The target is 8-oxo-dGTP diphosphatase from Erythrobacteraceae.

Target sequence: MAPIIVVAGALIGPDGRIAMHRRPEDKHHGGLWEFPGGKVDPGEQPDHALARELHEELAILVAPDDCVPSGFVSSRQGGPGGGGILLLLYACRRWSGTPDPQEGGALRWTAADMLDTLDLAPLDRELLRFRGFLGG

Starting minibinder sequence: MLTESQKRVLREQIEQVREYDEESADRLEKLLDEVIAAQEAGELDEDKPGGMTFEQLMGPIMSVIYAIFLRMQQ

Predicted complex (target, then binder):
């Protein structure tokens, strides 16, 4: 089964806090916190995919060039249906608009050193290994 | 400039790629080794003209791994 490629953004506010998104509790993995993002569409570049997903999910505008490569994790069985997945993480420090979940759930601004206290989705927890790259 | 902790995380992630494709993991490891060697030689000093930022180091690494997984989708 072919792996999927997912992009995610660490939205870093002026105070260094990072926006984390929790899916609605009535979803399959509801109640777990994630970096916002989504699947890369066929023919789409990862930075453009992230910009599109952030607009769809949080109603903000992020330039693809402002999506700064910051980490990754892969899993043979961590994807939907137990398939393979690559999760690419980008730091985003500039955007227009105010992040506001458009598909339900909650948004929480969390200090970088407190991210590990959240009930994170498994791959998002693995991404915390790159949190030192987010401090720049 | 990669810290020792950051080097360790990157090597662990490369080993996860090796579970998919050993050749691809070898290419990533070679890239990482070259970056670390340049850092140890003082060629990536951030205080000098031409020094590298963190995103300048991670960009190439993530581009390679993206290309590997994109190929696997075919």
């Amino acid at each position: 089964m072919a792996p999927i490629i997912v992009v995610a953004g660490a939205l870093i506010g002026p105070d260094g806090r990072i926006a984390m998104h929790r899916r609605p509790e009535d979803k399959h993995h509801g109640g777990l916190w994630e970096f916002p993002g989504g699947k890369v569409d066929p023919g789409e570049q990862p930075d453009h995919a992230l910009a599109r997903e952030l607009h769809e999910e949080l109603a903000i505008l992020v330039a693809p060039d402002d999506c700064v490569p910051s980490g990754f994790v892969s899993s043979r069985q961590g994807g939907p249906g137990g398939g393979g997945i690559l999760l690419l993480l980008y730091a985003c420090r500039r955007w227009s608009g105010t992040p506001d979940p458009q598909e339900g759930g909650a948004l929480r601004w969390t200090a970088a050193d407190m991210l590990d206290t959240l009930d994170l989705a498994p791959l998002d927890r693995e991404l915390l290994r790159f949190r030192g790259f987010l401090g720049g | 400039m990669l810290t020792e902790s950051q080097k360790r995380v990157l090597r662990e992630q490369i080993e996860q790629v090796r579970e998919y494709d050993e050749e691809s993991a070898d290419r990533l490891e070679k890239l990482l080794d070259e970056v670390i060697a340049a850092q140890e030689a003082g060629e990536l000093d951030e205080d000098k003209p031409g020094g590298m930022t963190f995103e300048q180091l991670m960009g190439p690494i993530m581009s390679v791994i993206y290309a590997i997984f994109l190929r696997m989708q075919q």

Every structure and outcome described here is computed, so statements about binding are predictions rather than measurements.

The first mutant, p.Val9Trp in helix 1 of the binder, is computed to be neutral, and the starting sequence remains the working design. Valine rests against target Arg129 and Phe130, while tryptophan also reaches Phe72 and Val73. Other contacts come and go, with binder Glu12 losing its salt bridge to target Arg129. The larger side chain covers more of the target without any predicted benefit.

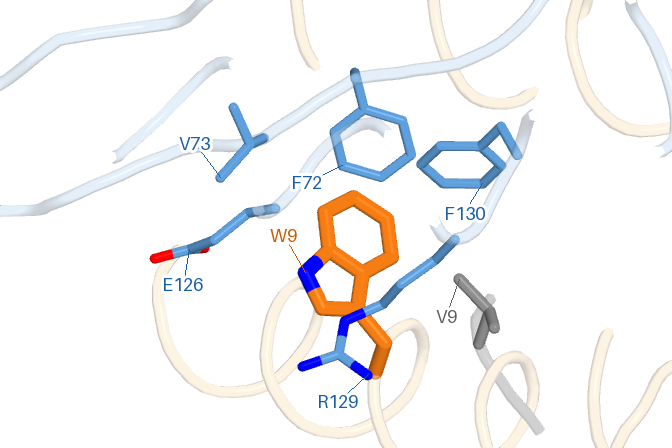
The site of p.Val9Trp, with the old side chain in gray, the new one in orange, and target Phe72, Val73, Arg129 and Phe130 in blue. Only one of the repeated predictions is pictured each time, with dashes for its possible hydrogen bonds; the text goes by what most predictions agree on, which may be fewer bonds.

The loop mutation p.Glu46Pro is computed to be favorable and enters the working design. Neither residue makes a lasting contact with the target. Elsewhere, binder Glu19 comes to lie against target Arg76, and binder Gln6 leaves target Phe133. Proline restricts the backbone and may help the loop hold the helices in place, although the contacts do not establish this.

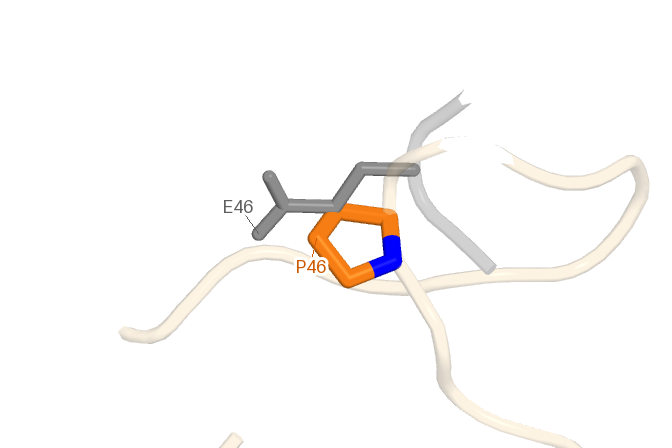
The site of p.Glu46Pro, with no target residue near enough to draw.

In helix 1, p.Gln16Glu is computed to be neutral and is set aside. Glutamine only grazes target Ser74, Ser75 and Arg76, and glutamate does the same. A negative charge might be expected to suit the nearby arginine, but no salt bridge appears.

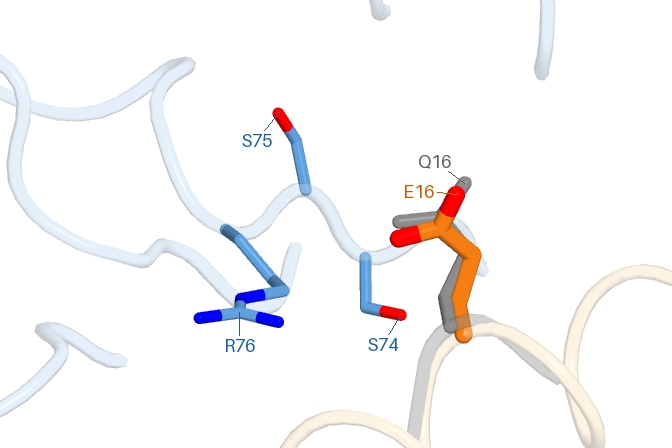
The mutation p.Gln16Glu beside target Ser74, Ser75 and Arg76.

For p.Arg8Lys, also in helix 1, the computed effect is negligible, so arginine stays. Binder Arg8 places its positive charge close to that of target Arg129, whereas lysine has no persistent partner on the target. Any repulsion relieved by the exchange seems too weak to matter.

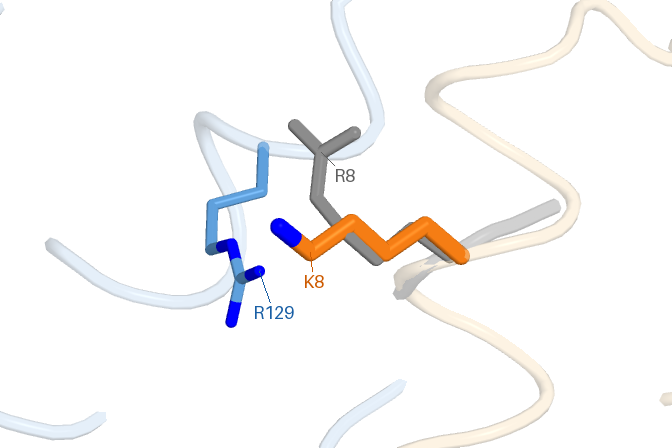
The mutation p.Arg8Lys shown with target Arg129.

The helix 3 mutant p.Phe69Asp is computed to be strongly unfavorable and is discarded. Phenylalanine lies on a largely nonpolar patch formed by target Pro3, Ile5, Ser74 and Leu86. With aspartate, the binder cannot be placed reliably on the target, so its new contacts are unknown. Replacing a broad aromatic ring with a small charged group probably leaves the patch poorly covered and makes it costly to exclude water.

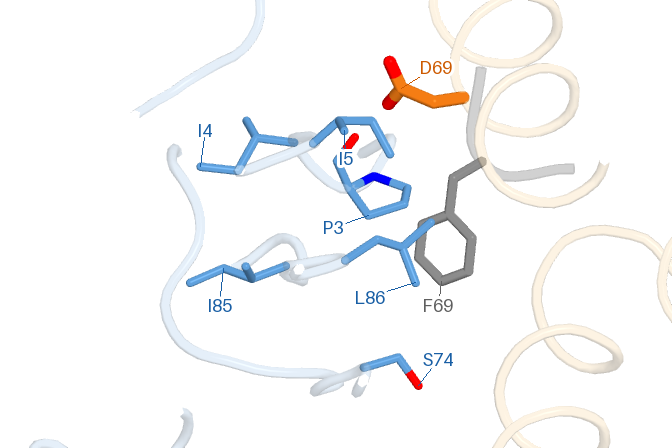
The mutation p.Phe69Asp among target Pro3, Ile5, Ser74 and Leu86.

Shortening another helix 3 side chain, p.Ile65Val, is computed to be neutral, and the working design keeps isoleucine. Both residues sit against target Phe72 and Leu86. Valine preserves the branched, nonpolar character of the position, which apparently suffices despite the missing carbon.

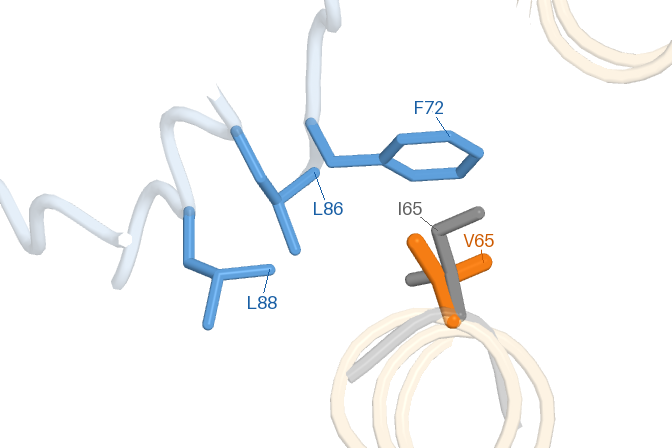
The mutation p.Ile65Val with target Phe72, Leu86 and Leu88.

A charge reversal in helix 2, p.Arg27Glu, is computed to be favorable and is carried forward alongside Pro46. Neither arginine nor glutamate engages the target consistently, and no contact changes elsewhere. The interface therefore offers no explanation. An altered charge balance within the binder is one possibility.

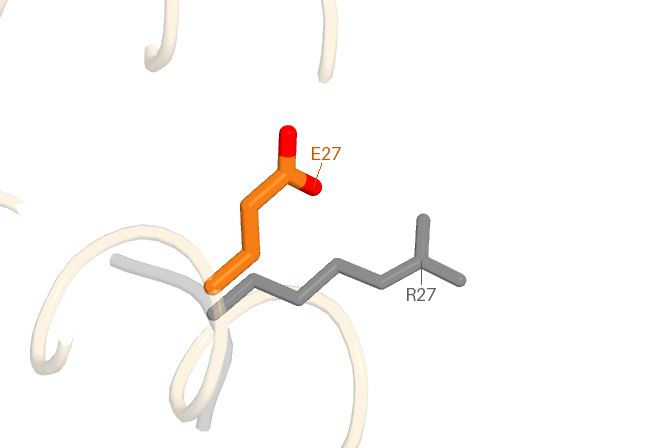
The site of p.Arg27Glu, with no target residue within drawing range.

The mutant p.Phe69Tyr is computed to be neutral and is not adopted. Tyrosine keeps the contact with target Ile5 and adds Ile4, but gives up Pro3, Ser74 and Leu86. Helix 1 also adjusts: binder Leu10 leaves target Phe72 and Phe130, while binder Gln13 gains a hydrogen bond to the backbone of target Phe72. Position 69 seems to tolerate an added hydroxyl and somewhat different neighbors when the aromatic ring is preserved.

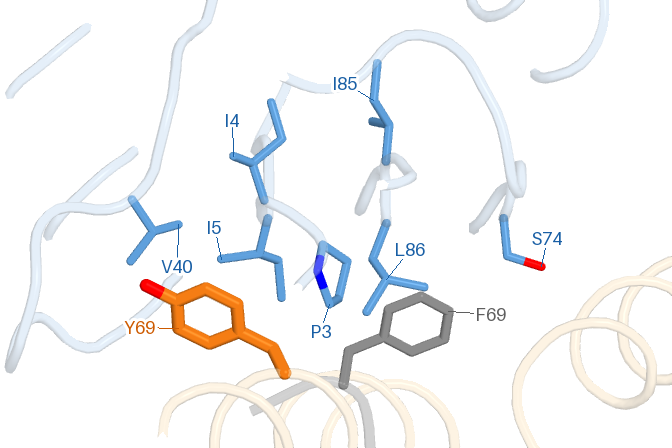
The mutation p.Phe69Tyr near target Pro3, Ile4, Ile5, Ser74 and Leu86.

At the same position, p.Phe69Met is computed to be highly unfavorable, and phenylalanine is retained. Methionine still touches target Pro3, Ile5 and Leu86 but misses Ser74, and binder Tyr20 loses a hydrogen bond to the backbone of target Ser75. The missing Ser74 contact is unlikely to be the whole cause, since tyrosine loses it without penalty. Taken together, aspartate, tyrosine and methionine suggest that this patch needs a flat, rigid ring, for which a flexible nonpolar chain is a poor substitute.

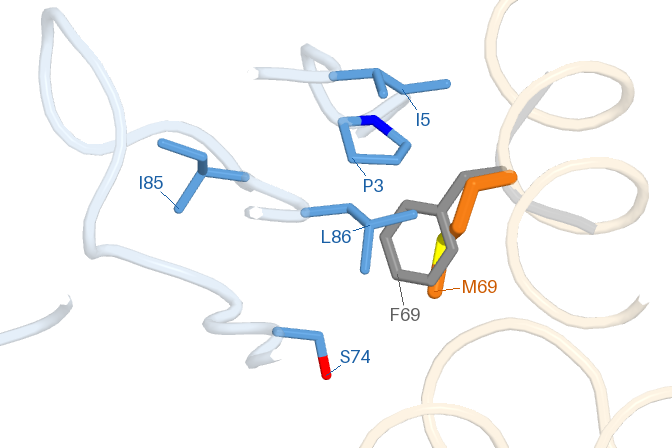
The mutation p.Phe69Met with target Pro3, Ile5, Ser74, Ile85 and Leu86.

In helix 1, p.Gln13Val is computed to be favorable and joins the working design. Glutamine lies against target Phe72 and Val73 and hydrogen bonds to both the backbone and side chain of Ser74, while valine touches only Phe72. Its neighbors rearrange: binder Gln16 takes up a hydrogen bond to target Ser74, binder Val9 reaches target Phe72, and binder Gln6 bonds to the backbone of target Arg129. Binder Tyr20 releases target Ser75 and Arg76, and binder Leu10 leaves target Phe130. A plausible reading is that a compact nonpolar residue suits the target's aromatic ring better than an amide does, especially when a neighbor can satisfy the serine.

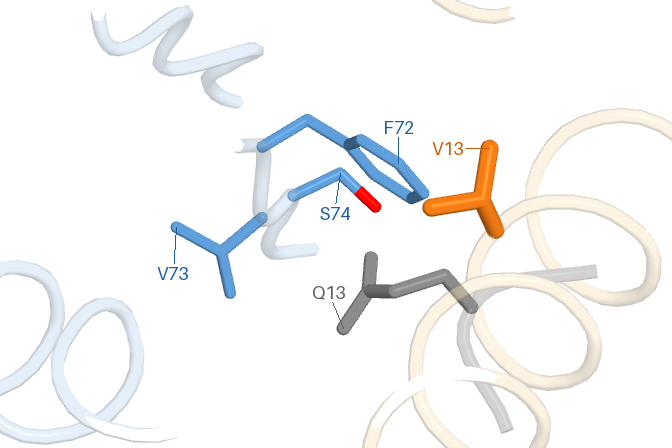
The mutation p.Gln13Val beside target Phe72, Val73 and Ser74.

Further along helix 1, p.Tyr20Glu is computed to make no appreciable difference and is dropped. In the working design that now carries Val13, binder Tyr20 has no stable hold on the target, and glutamate finds none either. This may be why so large a chemical change is tolerated.

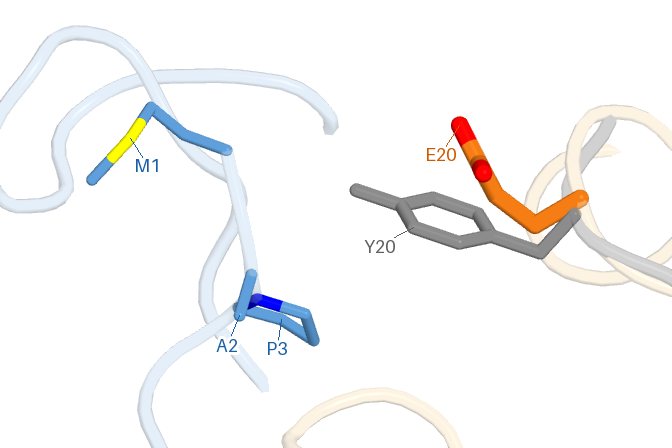
The mutation p.Tyr20Glu shown with target Met1, Ala2 and Pro3.

The computed effect of p.Met62Asp, in helix 3, is strongly unfavorable, so methionine stays. It spans target Pro69, Ser70, Gly71, Leu88 and Tyr90, of which aspartate retains only Pro69. Helix 1 contacts shift too, with binder Val9, Val13 and Gln16 meeting target Phe133, Phe130 and Phe72, respectively, as binder Gln6 and Arg8 move away from target Arg129. The likelier source of the penalty is local, since a short carboxylate can neither reach across these strands nor match their largely nonpolar surface.

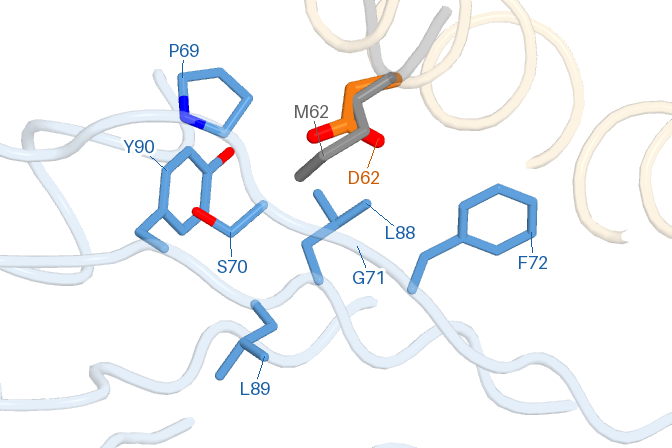
The mutation p.Met62Asp among target Pro69, Ser70, Gly71, Leu88 and Tyr90.

The mutant p.Gln16Tyr is computed to be neutral, leaving the working design unchanged. Glutamine at this stage hydrogen bonds to target Ser74 and the backbone of Ser75, and leans on Ser75 and Arg76. Tyrosine lies along the same stretch without those bonds. The backbone of binder Glu15 gains a bond to target Arg76, while binder Phe69 loses touch with target Ser74. These exchanges appear to balance.

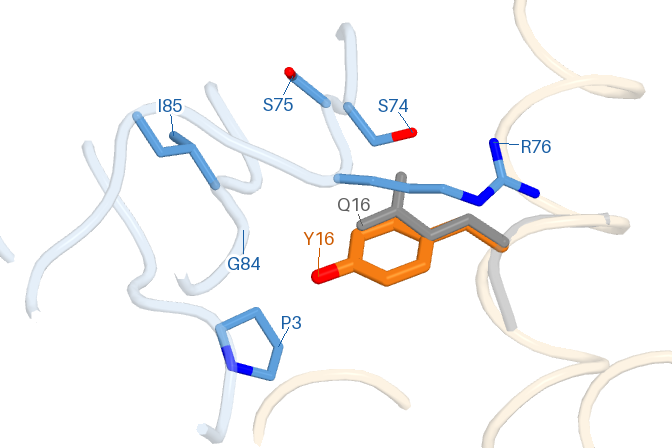
The mutation p.Gln16Tyr alongside target Ser74, Ser75 and Arg76.

Trimming an acidic side chain in helix 1, p.Glu12Asp, is computed to be neutral and is not kept. Binder Glu12 forms a salt bridge with target Arg129 in the starting complex but only brushes it in the working design. Aspartate makes no regular contact at all, so there was evidently little left to lose.

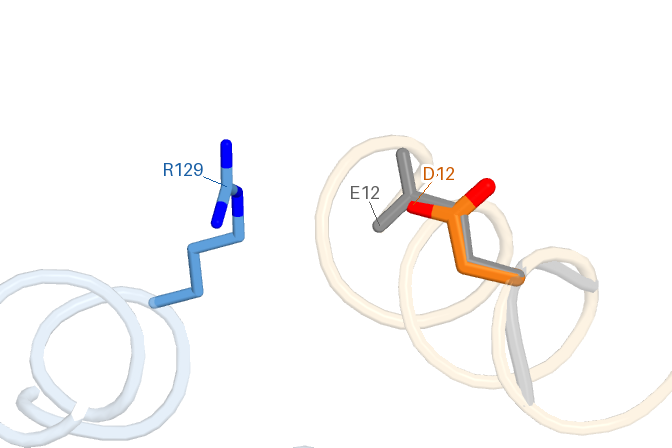
The mutation p.Glu12Asp shown with target Arg129.

The same exchange later in the helix, p.Glu19Asp, is also computed to be neutral, and glutamate remains. Glutamate both lies against target Arg76 and forms a salt bridge with it. Aspartate keeps only the salt bridge, while the backbone of binder Glu15 picks up a hydrogen bond to that arginine. Either acid seems long enough for the charge pairing.

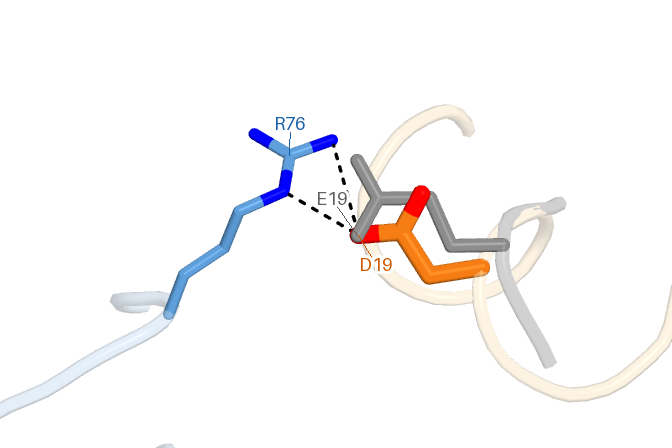
The mutation p.Glu19Asp next to target Arg76.

In helix 3, p.Met58Glu is computed to be severely unfavorable and is rejected. Methionine nestles against target Pro69, Gly71, Phe72 and Phe130, where a strand meets a helix. The mutant yields no dependable arrangement of the complex, so glutamate's contacts cannot be assigned. Because the side chains are similar in length, the probable difficulty is burying a charge among nonpolar groups.

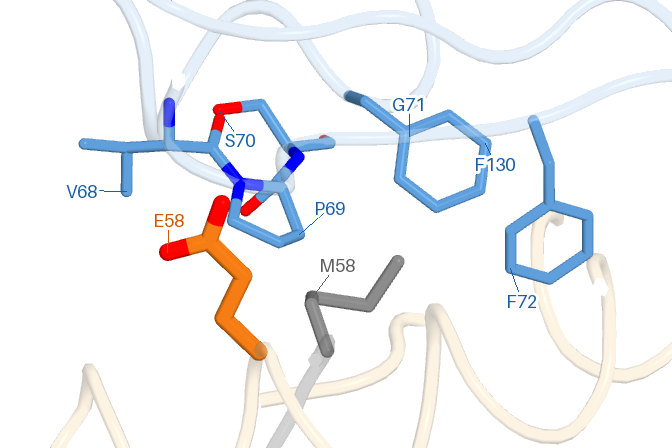
The p.Met58Glu mutant laid onto the working design's pose, with target Pro69, Gly71, Phe72 and Phe130.

For p.Phe54Leu, in the same helix, the computed outcome is neutral, and phenylalanine stays in place. Both side chains meet target Phe133, suggesting that an aliphatic group serves here about as well as a ring. Helix 1 undergoes the same exchange of contacts seen with p.Met62Asp, this time without a penalty.

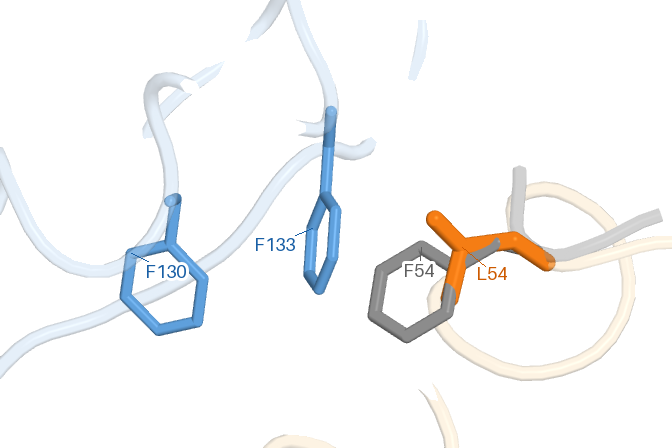
The mutation p.Phe54Leu near target Phe130 and Phe133.

The helix 3 mutation p.Pro60Ile is computed to be favorable and is incorporated. Neither residue is in sustained contact with the target. Binder Val9, Val13 and Gln16 gain contacts with target Phe133, Phe130 and Phe72, respectively, while binder Gln6 releases target Arg129 and Phe130, and binder Arg8 moves away from target Arg129. These shifts also accompany p.Phe54Leu and p.Met62Asp, so they cannot by themselves explain the gain. Proline lacks the backbone hydrogen used in helical bonding, and replacing it may steady the helix that presents binder Met58 and Met62.

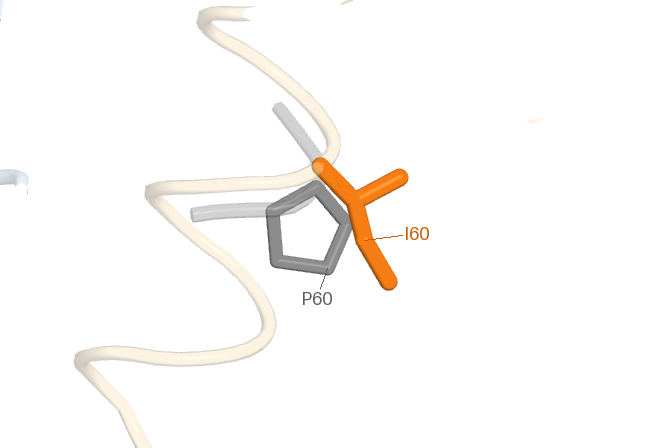
The site of p.Pro60Ile, with no target residue close enough to show.

The best design overall is p.Gln13Val + p.Arg27Glu + p.Glu46Pro + p.Pro60Ile. It is computed to be far more favorable than the start, and its interface is predicted with confidence.

Final sequence: MLTESQKRVLREVIEQVREYDEESADELEKLLDEVIAAQEAGELDPDKPGGMTFEQLMGIIMSVIYAIFLRMQQ

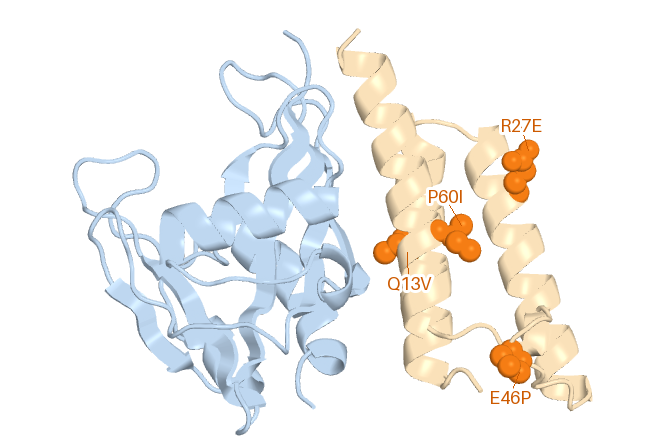
The whole final complex, with the target in pale blue, the binder in pale orange, and side chains that differ from the start as orange spheres.

The predictions favor a binder whose helix 3 lays nonpolar side chains across the target's strands. Binder Met58 and Met62 cover the surface around target Pro69, Gly71, Leu88 and Tyr90, and position 69 is best served by an aromatic ring near target Ile5. Binder Ile61 and Ile65 meet target Phe72, while binder Tyr66, Met72 and Gln73 extend the interface around target Pro3 and Ile5. Of these supporting positions only 65 is tested, and it accepts valine, much as binder position 54 accepts leucine against target Phe133.

On helix 1, the predictions favor compact, nonpolar valine at position 13 against target Phe72 and Phe130, with no advantage from extra bulk at position 9. Binder Gln16, Glu19 and Tyr20 form hydrogen bonds with target Arg129, Arg76 and Ser74 in the final complex, but each tolerates substitution in earlier working designs. Away from the interface, the preferred binder residues are Glu27, Pro46 in the loop, and isoleucine in place of the helical Pro60. The changes to avoid, for predicted binding, are acidic residues at binder positions 58, 62 and 69, and loss of the aromatic ring at 69.